Our target is the putative Se/S carrier protein-like domain-containing protein from Clostridiaceae: MKNMPEEESYYIAVFESKNHALQTYQHLEGLNLQQFQIIATPCKIKAGCSYSIRFDALEDLDVLIRETKRVHKKIASVYYVERTNRIRSFKKIKII

We start from this nanobody, with both chains numbered sequentially: EVQLQASGGGLVQAGGSLRLSCAASGRTFNIQTMAWFRQAPGKEREFVTAISRSGSRTSYTDSVKGRFTISRDNAKNTVYLEMNSLKPEDTAVYYCATSNILDLPDFSDEGDYFYWGQGTQVTVSS

All the structures and outcomes you will meet come from computation, and none from experiment.

We begin with F114→P, and the modelled interface deteriorates sharply. In the starting design, our template for now, F114 sits in CDR3 and rests against the target's helical residues L22 and Y25 and its strand residue I38. With proline there, no reliable binding pose emerges. Proline both removes the aromatic ring and constrains the backbone, and either could be responsible.

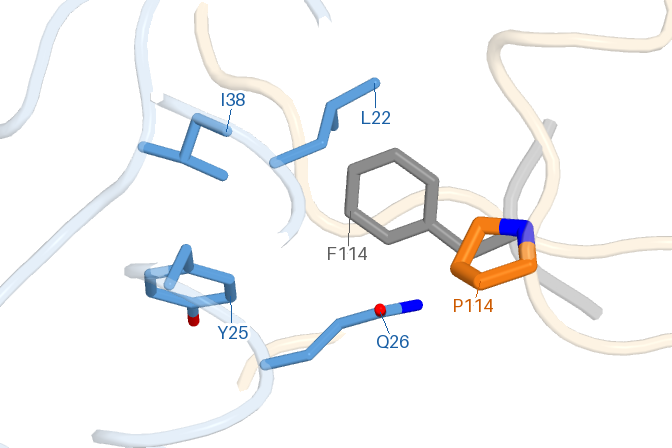
F114→P beside target residues L22, Y25, Q26 and I38, with the old side chain in gray, the new one in orange and the target's residues in blue. Here and below, any dashes link polar atoms that lie close in one sampled model; the text goes by what most predictions agree on, which may be fewer bonds.

One position along, Y115→H is predicted to be strongly deleterious. The tyrosine hydrogen-bonds to the target's E29, and so does the histidine. What disappears is a contact elsewhere, between the binder's I101 and the target's A40. The loop may have shifted, but so small a change hardly explains the size of the drop.

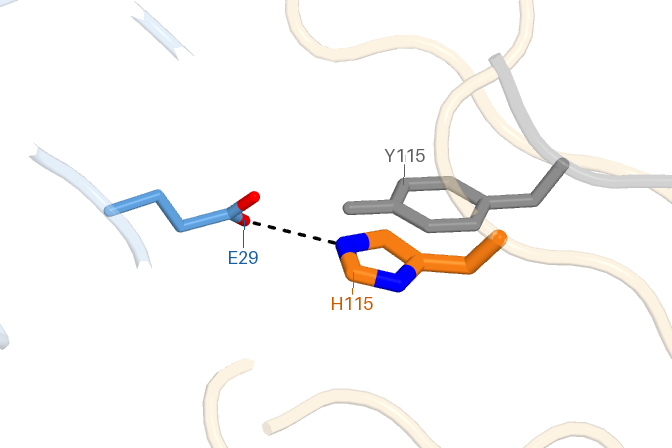
Y115→H with the target's E29.

Now take N30→M + F114→Y, which is far inferior by the score. N30, in CDR1, only grazes the target's Y25 in the template, and the variant cannot be placed with confidence. Tyrosine keeps the ring at 114 but brings a hydroxyl to a largely nonpolar patch. That could be costly, although we cannot separate it from the methionine.

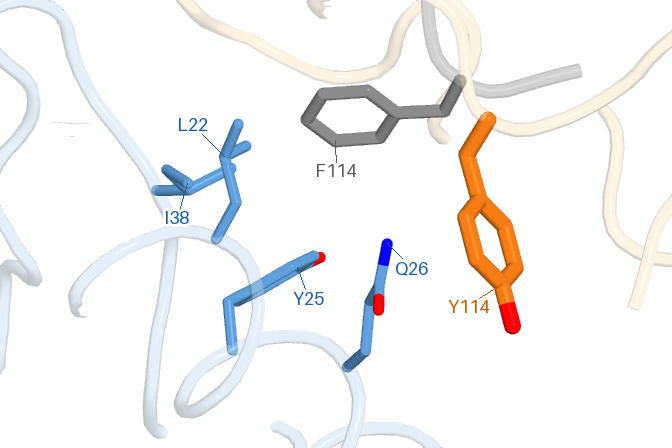
F114→Y among target residues L22, Y25, Q26 and I38.

G111→P is predicted to be neutral. This CDR3 glycine makes a backbone hydrogen bond to the target's Y51, whereas proline just brushes that residue. Apparently the bond is dispensable and the loop can accommodate a rigid residue here. With nothing gained, we keep the template.

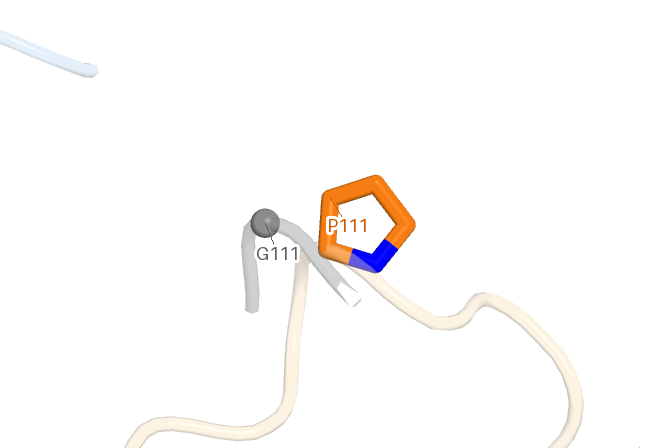
A close-up of G111→P, with no target residue near enough to be drawn.

With L104→R + F114→N, the modelled interaction gets much weaker. L104, also in CDR3, has only a glancing contact with the target's A40, while F114 covers L22, Y25 and I38. The variant has no dependable pose. A small polar amide seems a poor substitute for that ring, though the new arginine may share the blame.

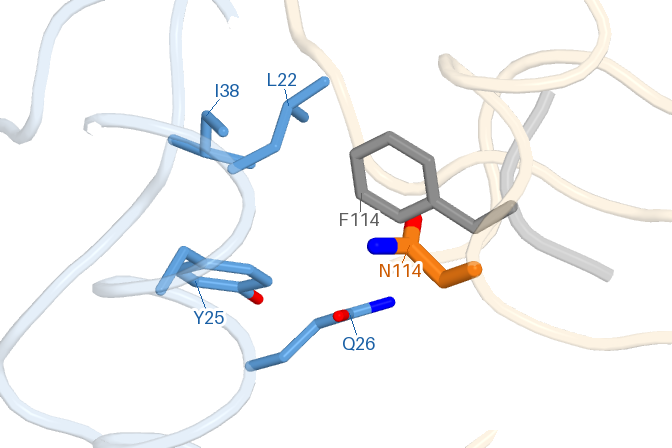
F114→N and target residues L22, Y25, Q26 and I38.

We return to position 115 with Y115→L, and the modelled interface deteriorates. Leucine cannot hydrogen-bond to the target's E29 and finds no lasting contact of its own. Meanwhile CDR1 picks up contacts: the binder's F29 leans on the target's Q34, and the binder's N30 hydrogen-bonds to the target's Y25. Notice that histidine kept the bond to E29 and fared worse, so that bond alone cannot account for this position.

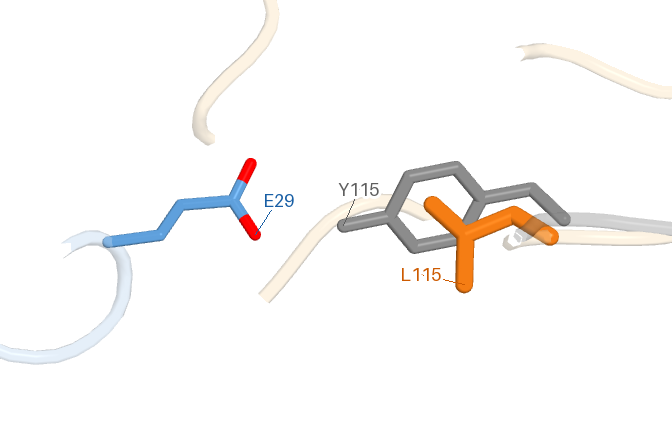
Y115→L, shown with E29 of the target.

Next comes D112→Q, and by the score it is greatly inferior. In the template, this CDR3 aspartate forms a salt bridge with the target's K18, and it both hydrogen-bonds to and lies against the target's Y51. With glutamine, the pose becomes uncertain. The side chain is longer and has no charge, which suggests that this spot favors a short, negative group.

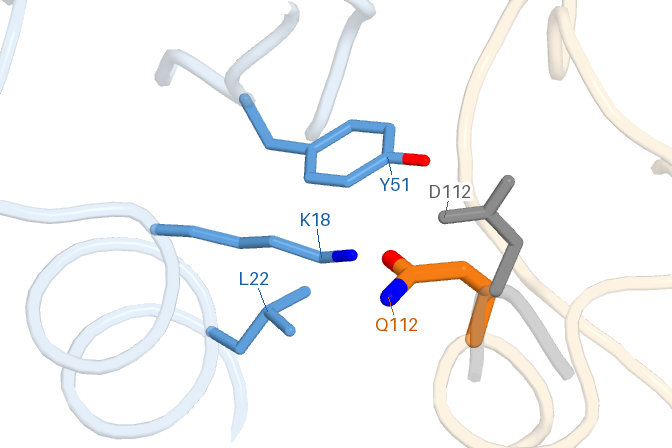
D112→Q near target residues K18, L22 and Y51.

For L104→F + D112→N, the predicted effect is heavily deleterious. Asparagine has nearly the shape of aspartate and keeps both kinds of contact with the target's Y51, but the salt bridge to K18 is gone. The phenylalanine at 104 makes no stable contact. In CDR1, the binder's R27 loses its hydrogen bond to the backbone of the target's E29, and the binder's F29 settles against the target's Q34. The missing charge is a plausible cause, in line with glutamine, but this pair does not isolate it.

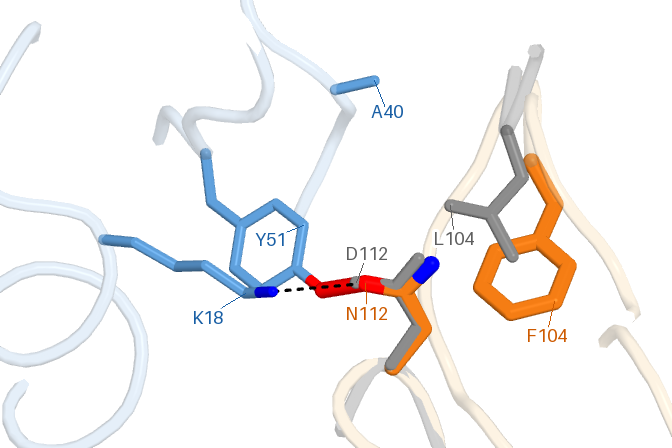
L104→F + D112→N with target residues K18, A40 and Y51.

When we make L102→K + G111→V, the modelled interaction weakens substantially. L102, in CDR3, lies against the target's Q37 and I39, and its backbone hydrogen-bonds to the backbone of I38 and A40, much as neighboring strands pair in a sheet. Lysine keeps that pairing and the Q37 contact, but loses I39 and puts a positive charge near the target's R54.

The valine at 111 gives up the bond to the target's Y51 and only skims K18 and L22. The binder's L104 gains contact with Y51, while its I101 loses A40. Since proline shed the same bond at 111 harmlessly, repulsion and poorer packing at 102 are the likelier culprits, though valine remains untested alone.

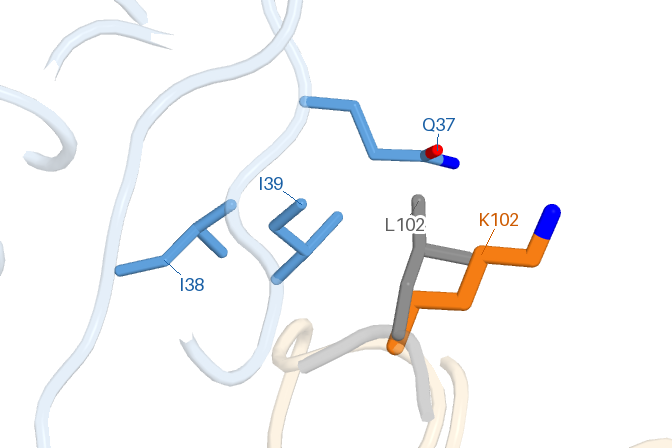
L102→K alongside target residues Q37, I38 and I39.

L104→I + F114→P comes out far inferior by the score. The light touch of L104 on the target's A40 and the ring's packing against L22, Y25 and I38 give way to an unreliable pose. Proline at 114 did that by itself, so we learn only that isoleucine at 104 does not rescue it.

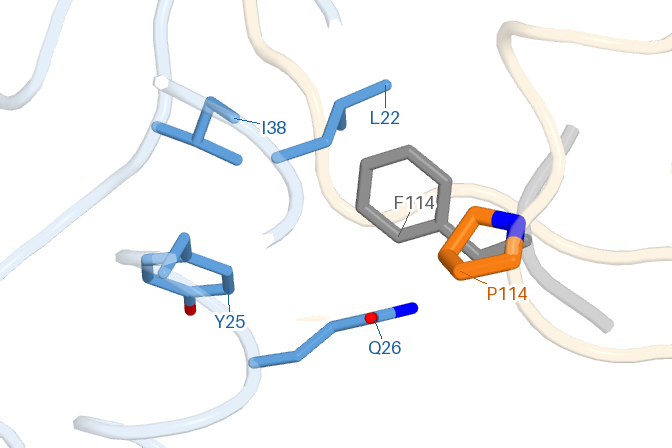
F114→P with L22, Y25, Q26 and I38 of the target.

Moving to CDR2, we try S56→D, and the modelled interface improves. Neither serine nor aspartate holds a contact with the target. The visible difference is in CDR3, where D103, already lying against the target's I39, gains a salt bridge to the target's R88. The effect seems indirect, and the contacts do not show how it arises. This variant becomes the template.

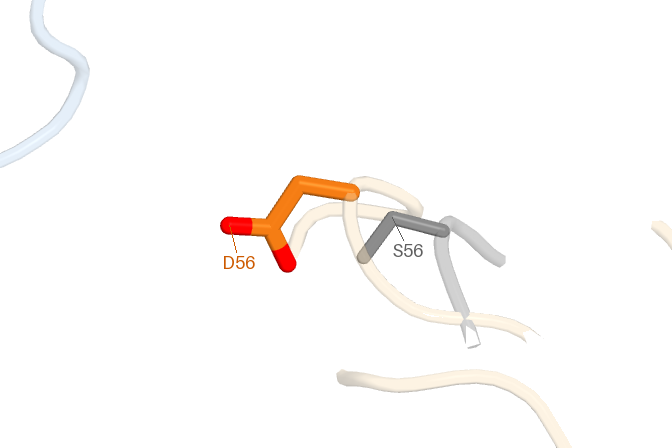
A close-up of S56→D, where no target residue lies within drawing range.

On that background, I101→V + Y115→D is predicted to be beneficial. Valine is one carbon smaller than isoleucine, yet it nestles against the same target residues, I38, I39, A40 and Y51. Aspartate at 115 drops the hydrogen bond to the target's E29 and makes no persistent contact. So that bond is not essential, and a smaller branched residue fits at 101. The contacts do not explain the gain, and we cannot credit either mutation alone. Both go into the template.

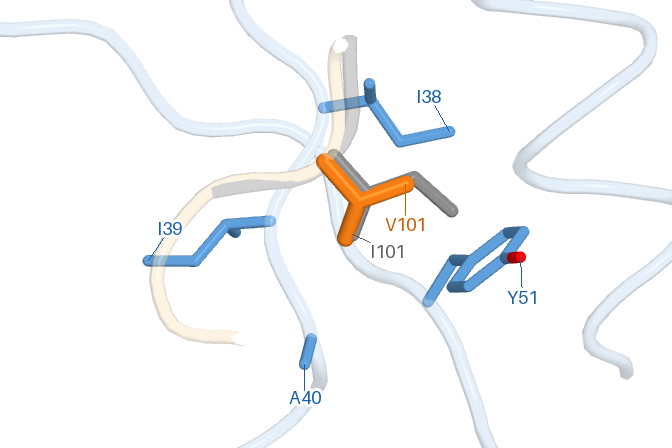
I101→V among target residues I38, I39, A40 and Y51.

With F29→Y + D103→F, the modelled interface deteriorates badly. In this template the binder's F29 rests on the target's Q34, and tyrosine does the same. Phenylalanine at 103 still contacts the target's I39, but it cannot form the salt bridge with R88. The target's R54 is also nearby, so an acid probably suits these surroundings better than a bulky ring. The added hydroxyl at 29 may contribute too.

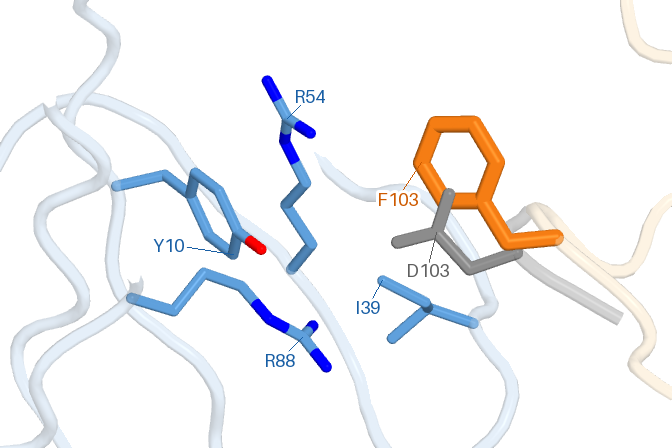
D103→F with target residues Y10, I39, R54 and R88.

Consider N100→D + L102→T, for which the modelled interaction gets far weaker. In the template, N100 of CDR3 hydrogen-bonds to the target's Y25, and L102 pairs with the strand that carries I38 and A40. The variant docks differently. D100 now lies against the target's K44 and F90, forming a salt bridge with the lysine, while T102 hydrogen-bonds to the backbone of F90. These contacts look reasonable, but they replace the original ones. The pair probably undermines the original fit, and we cannot say which mutation matters more.

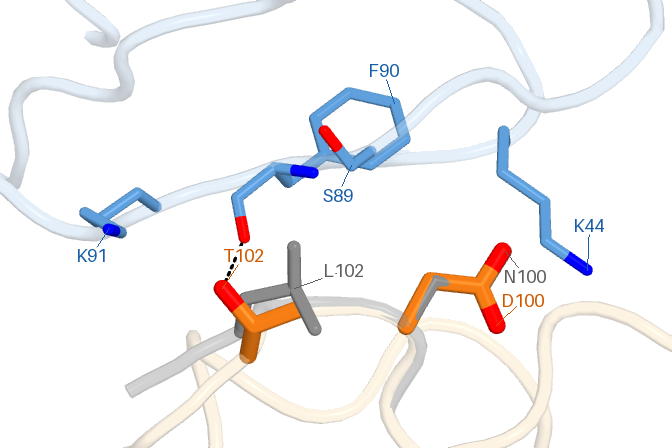
N100→D + L102→T, with the old binder laid onto the new pose near target residues K44, S89, F90 and K91.

V101→D is predicted to be severely deleterious. Valine sits against the target's I38, I39, A40 and Y51, and with aspartate no convincing pose is found. The two side chains are similar in size, so the likely problem is the cost of stripping water from a charge in nonpolar surroundings. That fits with both isoleucine and valine being accepted here.

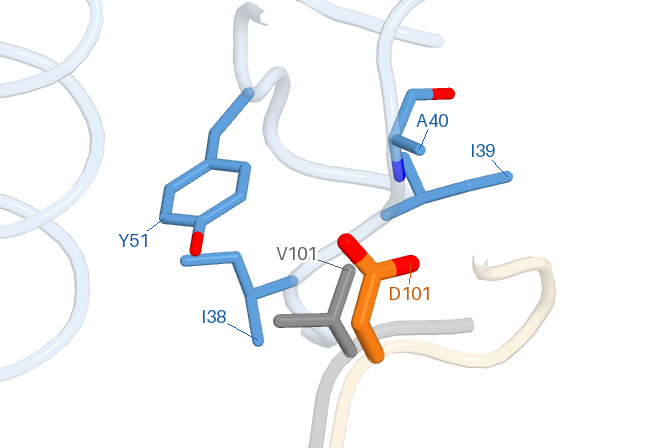
V101→D laid onto the earlier design's pose, with target residues I38, I39, A40 and Y51.

The score puts L102→G + D112→N far below the template. Glycine removes the side chain that covered the target's Q37 and I39, and it may loosen the backbone that paired with I38 and A40. Asparagine removes the charge that met the target's K18. No trustworthy pose remains, and either loss could be the reason.

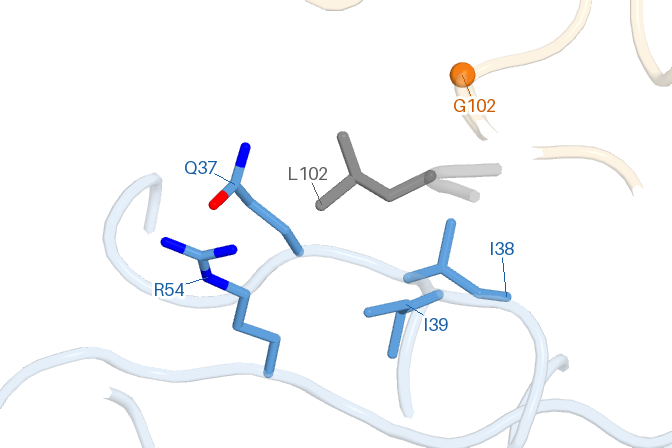
L102→G laid onto the earlier design's pose, with target residues Q37, I38, I39 and R54.

With D109→Q + E110→R, the modelled interaction gets stronger. Neither CDR3 position holds a steady contact with the target, before or after. D109 had a salt bridge to the target's K18 in the starting design, but it has already lapsed in this template. Removing two acids and adding an arginine might alter the loop's shape or electrostatics, but the contacts offer no explanation. We carry both mutations forward.

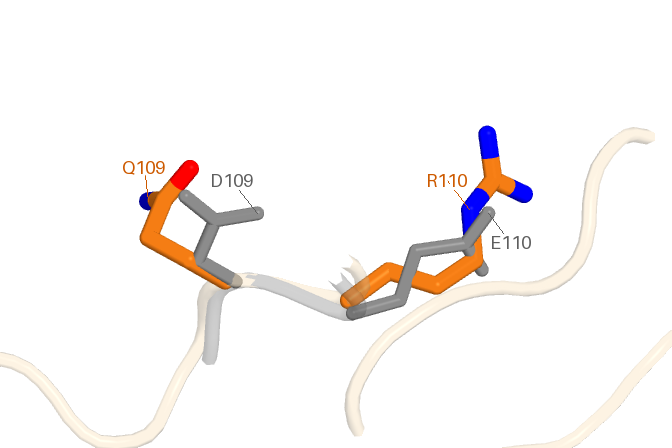
A close-up of D109→Q + E110→R, with no target residue close enough to appear.

That gives us the best design overall, which carries S56→D + I101→V + D109→Q + E110→R + Y115→D. It is far superior to the start by the score, and its predicted interface is confident.

Here is its sequence: EVQLQASGGGLVQAGGSLRLSCAASGRTFNIQTMAWFRQAPGKEREFVTAISRSGDRTSYTDSVKGRFTISRDNAKNTVYLEMNSLKPEDTAVYYCATSNVLDLPDFSQRGDYFDWGQGTQVTVSS

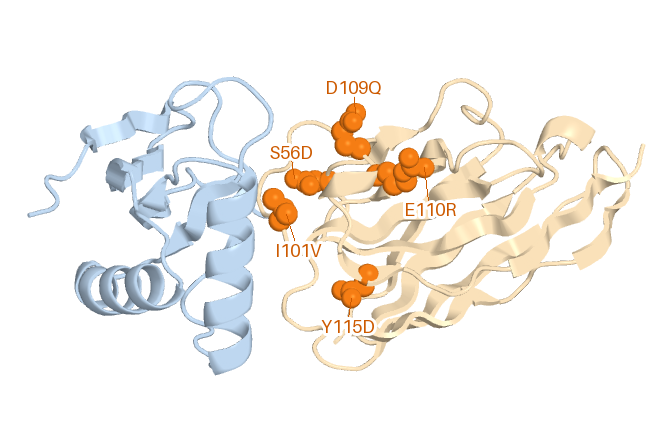
The whole final complex, with the target in pale blue, the binder in pale orange and the side chains that differ from the start as orange spheres.

So what does this target want from a binder? The predictions favor a CDR3 that pairs its backbone at 102 with the target's I38 and A40, with nonpolar side chains around that pairing. Position 101 calls for a branched aliphatic residue, valine or isoleucine, against the target's I38, I39, A40 and Y51. Leucine at 102 covers Q37 and I39, and phenylalanine at 114 covers L22 and I38. Nothing tried at 102 or 114 did well, although most of those mutations came in pairs.

Among the polar positions, the predictions favor aspartate at 112, facing the target's K18 and Y51. They also support keeping N100, which hydrogen-bonds to the target's Y25, and D103, which lies against I39. The evidence for those two comes only from paired mutations, and the salt bridge from D103 to R88 is not among the final contacts. CDR1 adds support, with the binder's R27 hydrogen-bonding to the target's N32 and the binder's F29 resting on the target's Q34.

The predictions argue against a charge at 101, proline at 114 and a neutral amide at 112, and probably against a positive residue at 102, close to the target's R54. Position 111 tolerates proline. Position 115 needs no bond to the target's E29, yet it is sensitive, with histidine and leucine both faring poorly. Finally, of the mutations we kept, only the valine at 101 steadily touches the target, so the predictions favor preserving the core chemistry while exploring the positions around it.